The target is a HmuY family protein from Mucilaginibacter. Its binding site spans strands and loops, with aromatic side chains set among polar groups.

Target sequence: MINIKKLSYRFLLTGLLMPAGYAFSQTSPVKKIQNLNASDKMVYFNLEKGTEVSEADTAKTGWDISFQHTGVIIQSAGEGQIVSETTFDKVDKAPSSGYKKGNQAVPWGSGKGWYAYNMDNHQITPIPGKVIFIHTAAGKYYKLVIDSYYKDGPDGASGNYTFRYSAL

Starting 74-residue minibinder: SKEEELKKLKKEFKENRKDFKNHVKRFKKIAKELAENPEDEKKYIQYLKEAIFELRDVQKEKEELVERLKKVLQ

This is the structural model for those sequences.
């Protein structure tokens, strides 16, 4: 059994005798990106590397998902989809079908893609129960959920994405 | 089928027109609130910038719908 709390230090003490199958049963870590600032220019991100990619490096390094204001765009060489009525933690396998070309996978607009816009307070919030699935050009599958559009909470600067993702 | 795609496109064009109208309403509401709350100018300017950016998405969507329609009519 693999548990994040359990894995951190006991793993090294007994690793010499671990069966190969046991070693391969570990779940992919959840990566959390906080306050990625996409409030002005488009920001490119490589999911495998877990890092932002500068615009100058996009042709060489590759990127999987980009952000600009409310726009969330999966690379057109990849595929993606939004699945409703589920949660990030609930999903353990990528859907086998239903993918769209990456740049068509996440619709813009309130209620249509990842977010809802509130006319009364002008807040943009992630829609509960929606998970973004990404099939990258490199052939990897990810689940991704946006947790916040604001830097350090709803009173902060907009366009500052906090999200979690994990390989599947 | 072609007929199913045309029906879908008609619905999407209608929705796009509604989205445009909603963004105008959003812009007007933010502008009114700014006038009523000048001490919060920075916050309301940020809201206006986001509304303007999304209006560009409404236009981009319309262009994409036109391209899909051209494809179906070929």
């Amino acid at each position: 059994m693999i548990n994040i709390k359990k894995l951190s230090y006991r793993f090294l003490l007994t690793g010499l005798l671990m069966p190969a199958g046991y070693a391969f049963s570990q779940t992919s870590p959840v990566k959390k990106i906080q306050n990625l600032n996409a409030s002005d220019k488009m920001v490119y991100f490589n999911l495998e590397k877990g890092t932002e990619v500068s615009e100058a490096d996009t042709a060489k390094t590759g990127w999987d998902i980009s952000f600009q204001h409310t726009g969330v765009i999966i690379q057109s060489a990849g595929e993606g989809q939004i699945v409703s009525e589920t949660t990030f933690d609930k999903v353990d396998k990528a859907p086998s079908s239903g993918y769209k070309k990456g740049n068509q996978a996440v619709p813009w607009g309130s209620g249509k893609g990842w977010y809802a816009y509130n006319m009364d307070n002008h807040q943009i919030t992630p829609i509960p129960g929606k998970v973004i699935f990404i099939h990258t050009a490199a052939g990897k599958y990810y689940k991704l959920v946006i947790d916040s559009y604001y830097k350090d909470g709803p009173d902060g600067a907009s366009g500052n994405y906090t999200f979690r993702y994990s390989a599947l | 089928s072609k007929e199913e795609e045309l029906k879908k496109l008609k619905k999407e064009f209608k929705e796009n027109r509604k989205d445009f109208k909603n963004h105008v309403k959003r812009f007007k509401k933010i502008a009114k609130e700014l006038a009523e709350n000048p001490e919060d100018e920075k916050k309301y300017i940020q809201y206006l910038k986001e509304a303007i950016f999304e209006l560009r998405d409404v236009q981009k969507e319309k262009e994409e719908l036109v391209e899909r329609l051209k494809k179906v009519l070929q």

All structures and outcomes here were computed, and none was measured in an experiment.

## Step 1: Glu61→Gln

Glu61→Gln made essentially no difference to predicted binding. Glu61, on the binder's second helix, only grazed target Trp108, and glutamine found no lasting partner, so little seemed to be at stake. The starting design remained the baseline.

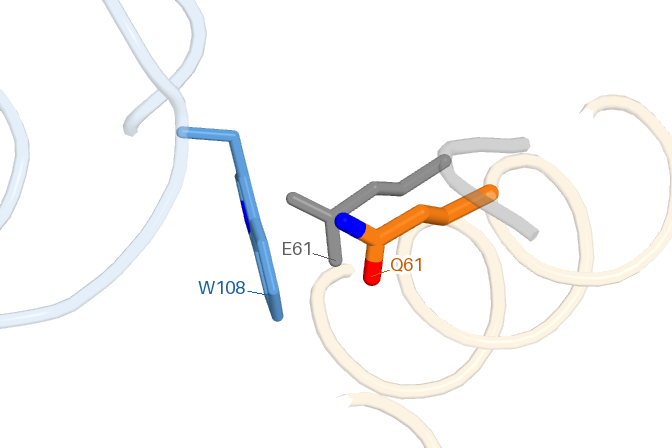
Glu61→Gln near target Trp108, with the old side chain in gray, the new one in orange and the target residue in blue. Throughout, dashed lines are the polar contacts of just the one model drawn; the text follows the consensus of the predictions, so the two can differ.

## Step 2: His23→Ile

His23→Ile was predicted to favor binding. Both side chains rested against target Trp108 from the first helix, and the nonpolar isoleucine may have suited the indole ring better. Although binder Gln46 lost a hydrogen bond to target Ser158, this variant became the baseline.

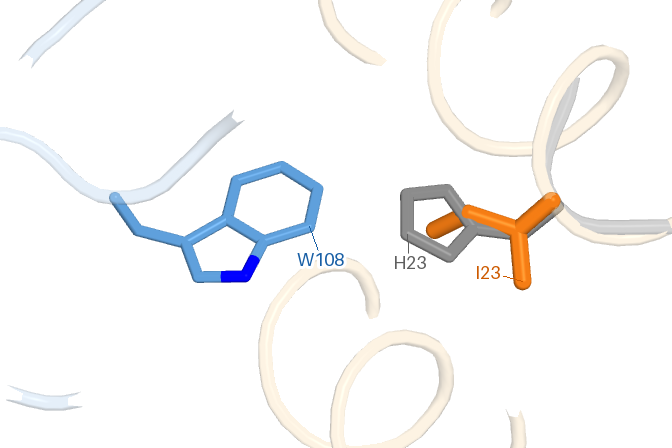
His23→Ile beside target Trp108.

## Step 3: Asp19→Asn + Arg26→Ile

All told, the Asp19→Asn + Arg26→Ile variant was predicted to bind far more weakly. In the baseline's first helix, Asp19 touched target Trp108 and formed a salt bridge with Lys112, while binder Arg26 lay against target Tyr117 and Met119, hydrogen-bonding to the tyrosine. The variant could not be placed reliably on the target. Removing either charged side chain could have been responsible, and neither substitution was kept.

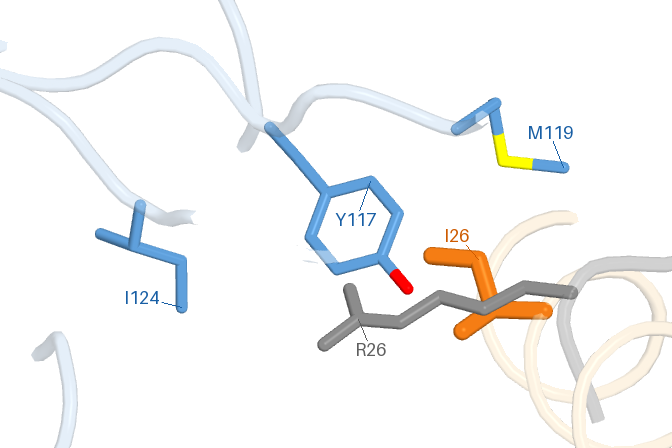
Arg26→Ile with target Tyr117, Met119 and Ile124.

## Step 4: Glu54→Trp

With Glu54→Trp included, the binder was expected to underperform the baseline. Glu54, on the second helix, had hydrogen-bonded to target Thr70, Trp108 and Tyr115. Tryptophan only leaned on Trp108, and binder Ile23 lost its own contact with that ring. The bulky indole apparently offered too little in return, so glutamate stayed.

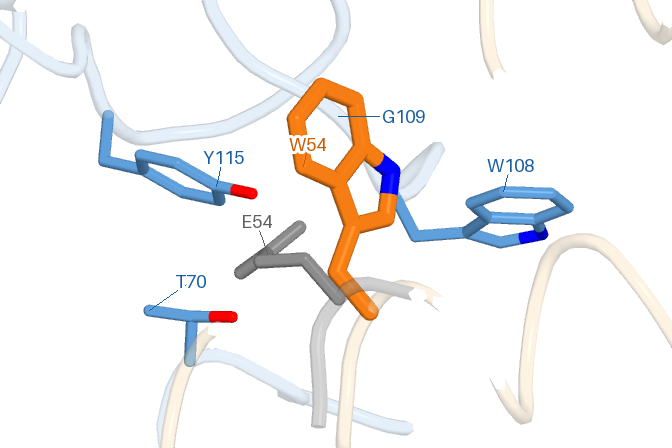
Glu54→Trp among target Thr70, Trp108, Gly109 and Tyr115.

## Step 5: Glu50→Asp

When introduced into the second helix, Glu50→Asp improved predicted binding. Both acids lay against target Tyr149, but aspartate exchanged a hydrogen bond to Ser158 for bonds to His69 and Tyr149. Elsewhere, binder Lys29, Gln46 and Tyr47 gained contacts with target His122, Ala157 and Gln123, respectively. A side chain shorter by one methylene may have let the helix settle more snugly. Asp50 was carried forward.

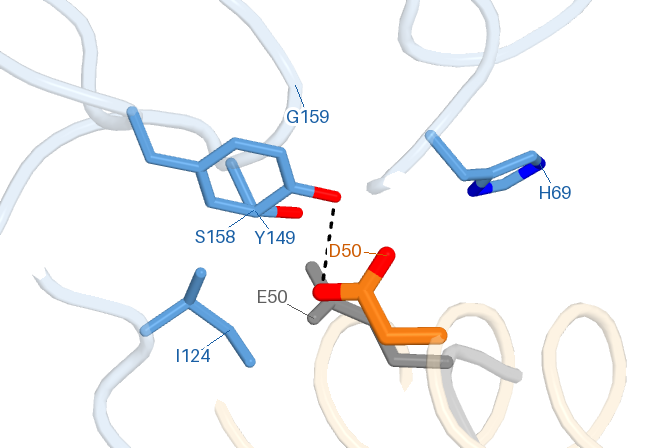
Glu50→Asp with target His69, Ile124, Tyr149 and Ser158.

## Step 6: Phe53→Ser

Phe53→Ser left modelled binding about the same. The second-helix phenyl ring had covered target Gln68, His69 and Gly71, whereas serine reached only His69. Hydrogen bonds from binder Asp50 to target His69 and from binder Glu54 to target Thr70 also disappeared, perhaps offset by a new one from binder Lys29 to the backbone of target Met119. The baseline was unchanged.

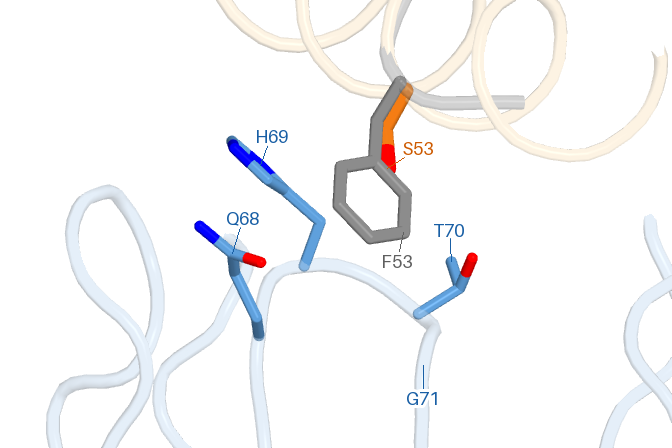
Phe53→Ser beside target Gln68, His69, Thr70 and Gly71.

## Step 7: Tyr47→Leu + Asp50→Pro

Tyr47→Leu + Asp50→Pro was unfavorable for predicted binding. Leucine preserved the contact with target His122 but lost tyrosine's hydrogen bond to Gln123. Proline touched target Ile124 in place of aspartate's bonds to His69 and Tyr149, and it may also have strained the second helix. The two effects could not be separated, and the pair was dropped.

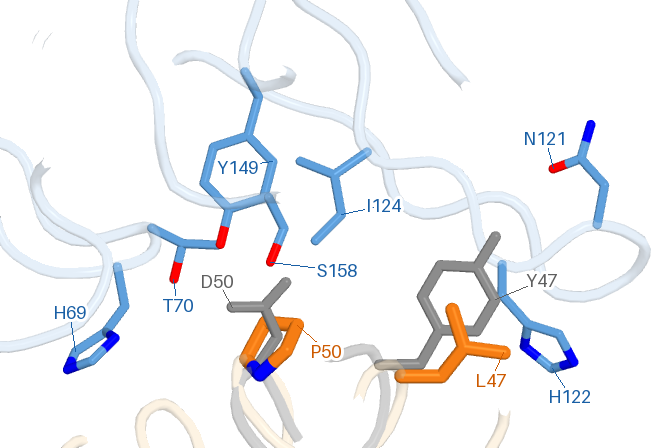
Tyr47→Leu + Asp50→Pro with target His69, His122, Ile124 and Tyr149.

## Step 8: Phe27→Ile + Glu54→Tyr

Overall, the Phe27→Ile + Glu54→Tyr variant was predicted to bind more strongly. Position 27, on the first helix, had no persistent target contact before or after. Tyr54 gave up glutamate's hydrogen bonds to target Thr70 and Tyr115 and spread across Gly109, Ser110, Tyr115, Tyr117 and Met119. The binder shifted, its Ile23 moving from target Trp108 to Met119 and its Arg26 bonding to that methionine's backbone.

Filling this largely hydrophobic patch, which tryptophan had not done, plausibly helped, though Ile27 may have contributed by altering the binder's own packing. Both substitutions entered the baseline.

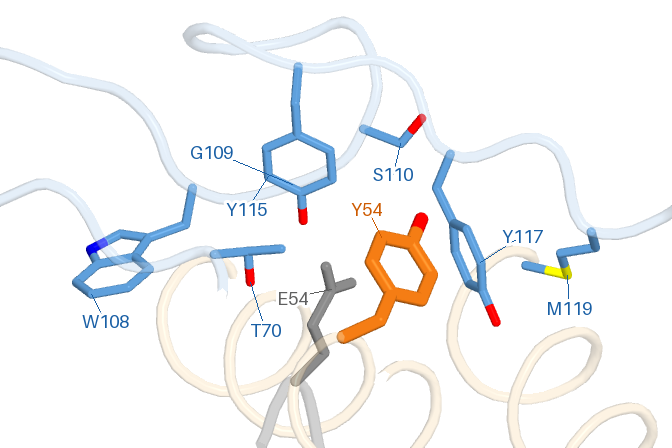
Glu54→Tyr among target Gly109, Ser110, Tyr115, Tyr117 and Met119.

## Step 9: Asp57→Asn

A binder carrying Asp57→Asn was expected to fall short of the baseline. Asp57, on the second helix, hydrogen-bonded to target Thr70 and Tyr115 while touching Trp108. Asparagine kept only the Trp108 contact, and the binder moved, pulling its Ile23 off target Met119. Since the two side chains are similar in size, the target's hydroxyls probably preferred a charged acceptor. Asp57 was retained.

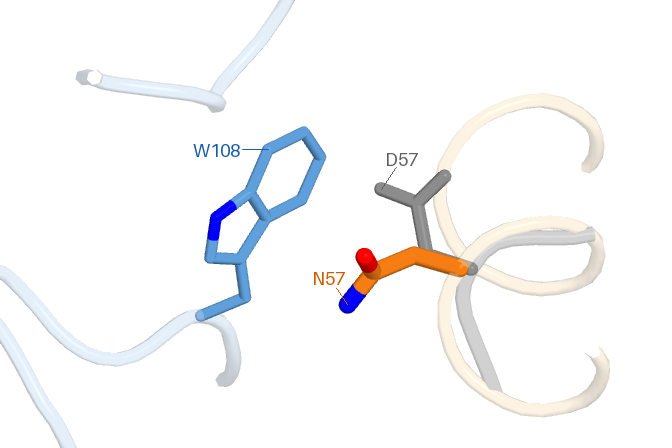
Asp57→Asn near target Trp108, with the old binder laid onto the new pose.

## Step 10: Phe53→Tyr

In this binder, Phe53→Tyr had no clear effect on computed binding. Either ring sat against target His69, and the added hydroxyl found no partner. The baseline kept phenylalanine.

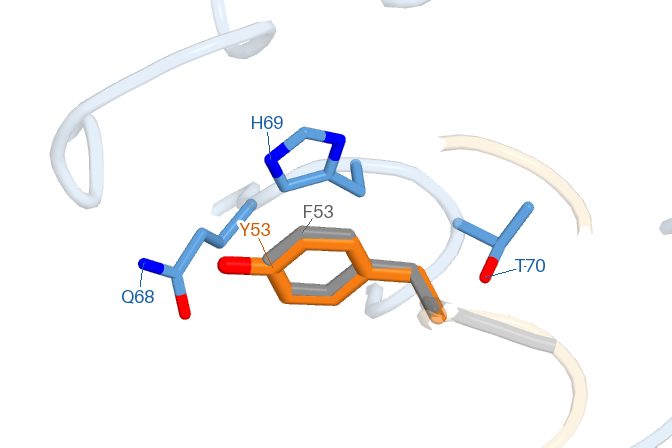
Phe53→Tyr beside target Gln68, His69 and Thr70.

## Step 11: Tyr54→Leu

Tyr54→Leu made little difference to predicted binding. Leucine held on to target Tyr115 and Tyr117 but no longer reached Gly109, Ser110 or Met119. This suggested that nonpolar contact with the two tyrosines was sufficient, with no need for an aromatic ring. Tyr54 stayed in the baseline.

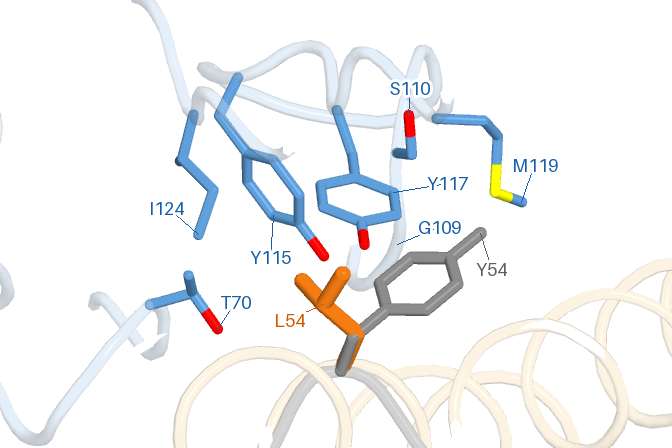
Tyr54→Leu among target Gly109, Ser110, Tyr115, Tyr117 and Met119.

## Step 12: Phe53→Gln

Phe53→Gln was predicted to be about neutral. Glutamine kept the contact with target His69 and added a hydrogen bond to Thr70, but binder Arg56 lost its bonds to target Gln68. Gains and losses across the interface may have cancelled, and the substitution was not adopted.

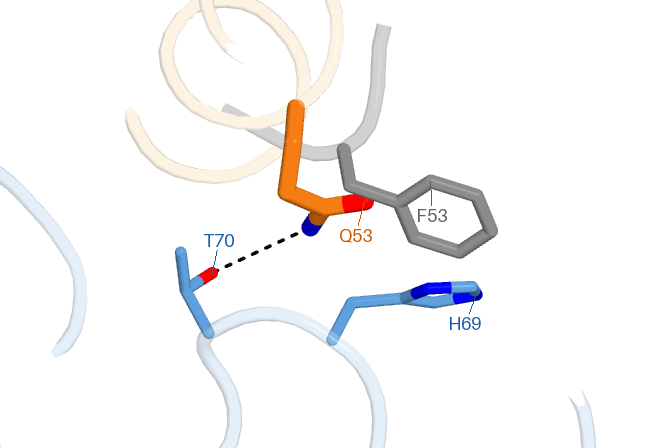
Phe53→Gln beside target His69 and Thr70.

## Step 13: Tyr47→Asn

On balance, the Tyr47→Asn variant was modelled as binding more weakly. Asparagine still touched target His122, although a small amide presumably covered the imidazole less well than a ring did. Farther away, binder Glu15 replaced Asp19 in the salt bridge to target Lys112, and binder Tyr54 lost touch with target Met119, so the cause may not have been purely local. Tyr47 was kept.

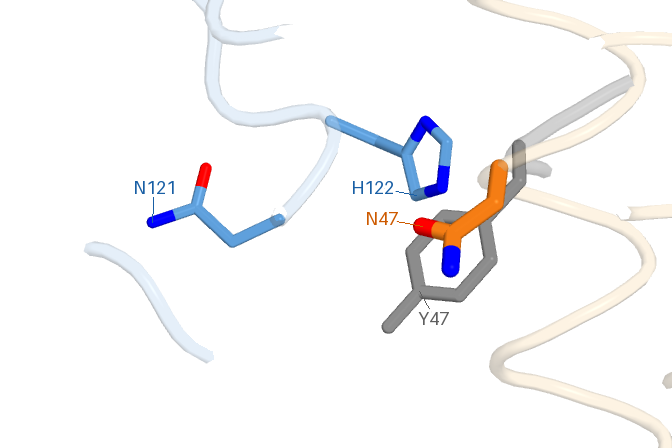
Tyr47→Asn near target Asn121 and His122.

## Step 14: Asp57→Met

With Asp57→Met in place, the binder was predicted to trail the baseline. Like asparagine, methionine touched target Trp108 without bonding to Thr70 or Tyr115, and the binder shifted with similar contact changes. This again pointed to the carboxylate as an anchor, and Asp57 remained.

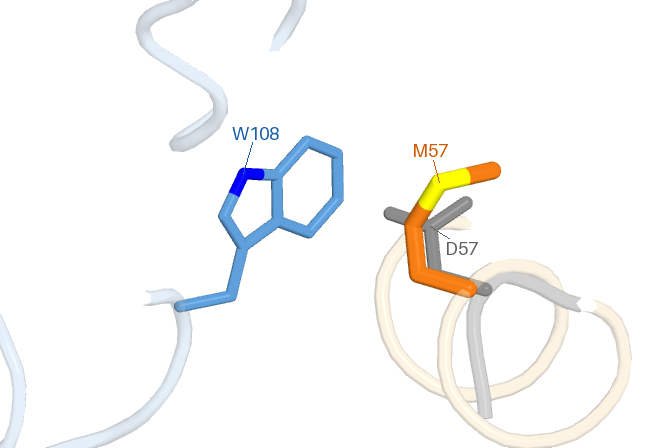
Asp57→Met near target Trp108, with the old binder laid onto the new pose.

## Step 15: Asp50→Glu

When introduced into the baseline, Asp50→Glu greatly impaired predicted binding. Glutamate kept the hydrogen bond to target Ser158 but lost aspartate's contact with Ile124. Binder Gln46 also lost its bond to the Ser158 backbone, and binder Asp19 ceded target Lys112 to binder Glu15. The longer acid seemed to fit less well, as in step 5, although the contacts did not fully explain so large a drop. Aspartate stayed.

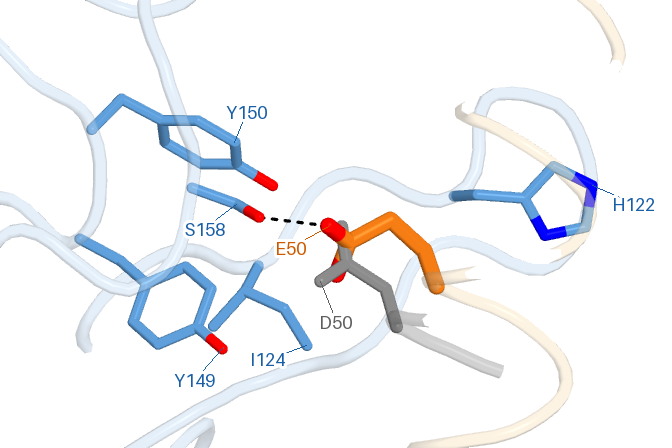
Asp50→Glu with target Ile124, Tyr149, Tyr150 and Ser158.

## The resulting design

The best design was the step 8 variant, which carried His23→Ile + Phe27→Ile + Glu50→Asp + Glu54→Tyr. It had a confidently modelled interface and was predicted to bind far better than the start.

Final sequence: SKEEELKKLKKEFKENRKDFKNIVKRIKKIAKELAENPEDEKKYIQYLKDAIFYLRDVQKEKEELVERLKKVLQ

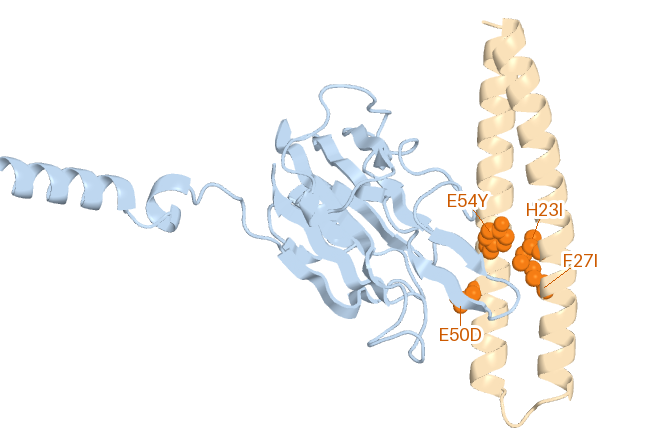
The final complex, with the target in pale blue, the binder in pale orange and the side chains that differ from the start as orange spheres.

On the binder's second helix, the predictions favored two short acids flanking a hydrophobic residue: Asp50 by target Ile124 and Ser158, Asp57 bonded to target Thr70 and Tyr115, and between them tyrosine or leucine at 54 against target Tyr115 and Tyr117, both tested only alongside binder Ile27. They also favored tyrosine at 47 against target His122 and nonpolar isoleucine at 23. Position 53 was permissive, accepting aromatic and polar side chains alike.

The predictions argued against glutamate at 50, tryptophan at 54, asparagine or methionine at 57, asparagine at 47, and Leu47 combined with Pro50. They also argued strongly against jointly replacing the charged Asp19 and Arg26, which in the final model tied the first helix to target Lys112 and Asp120.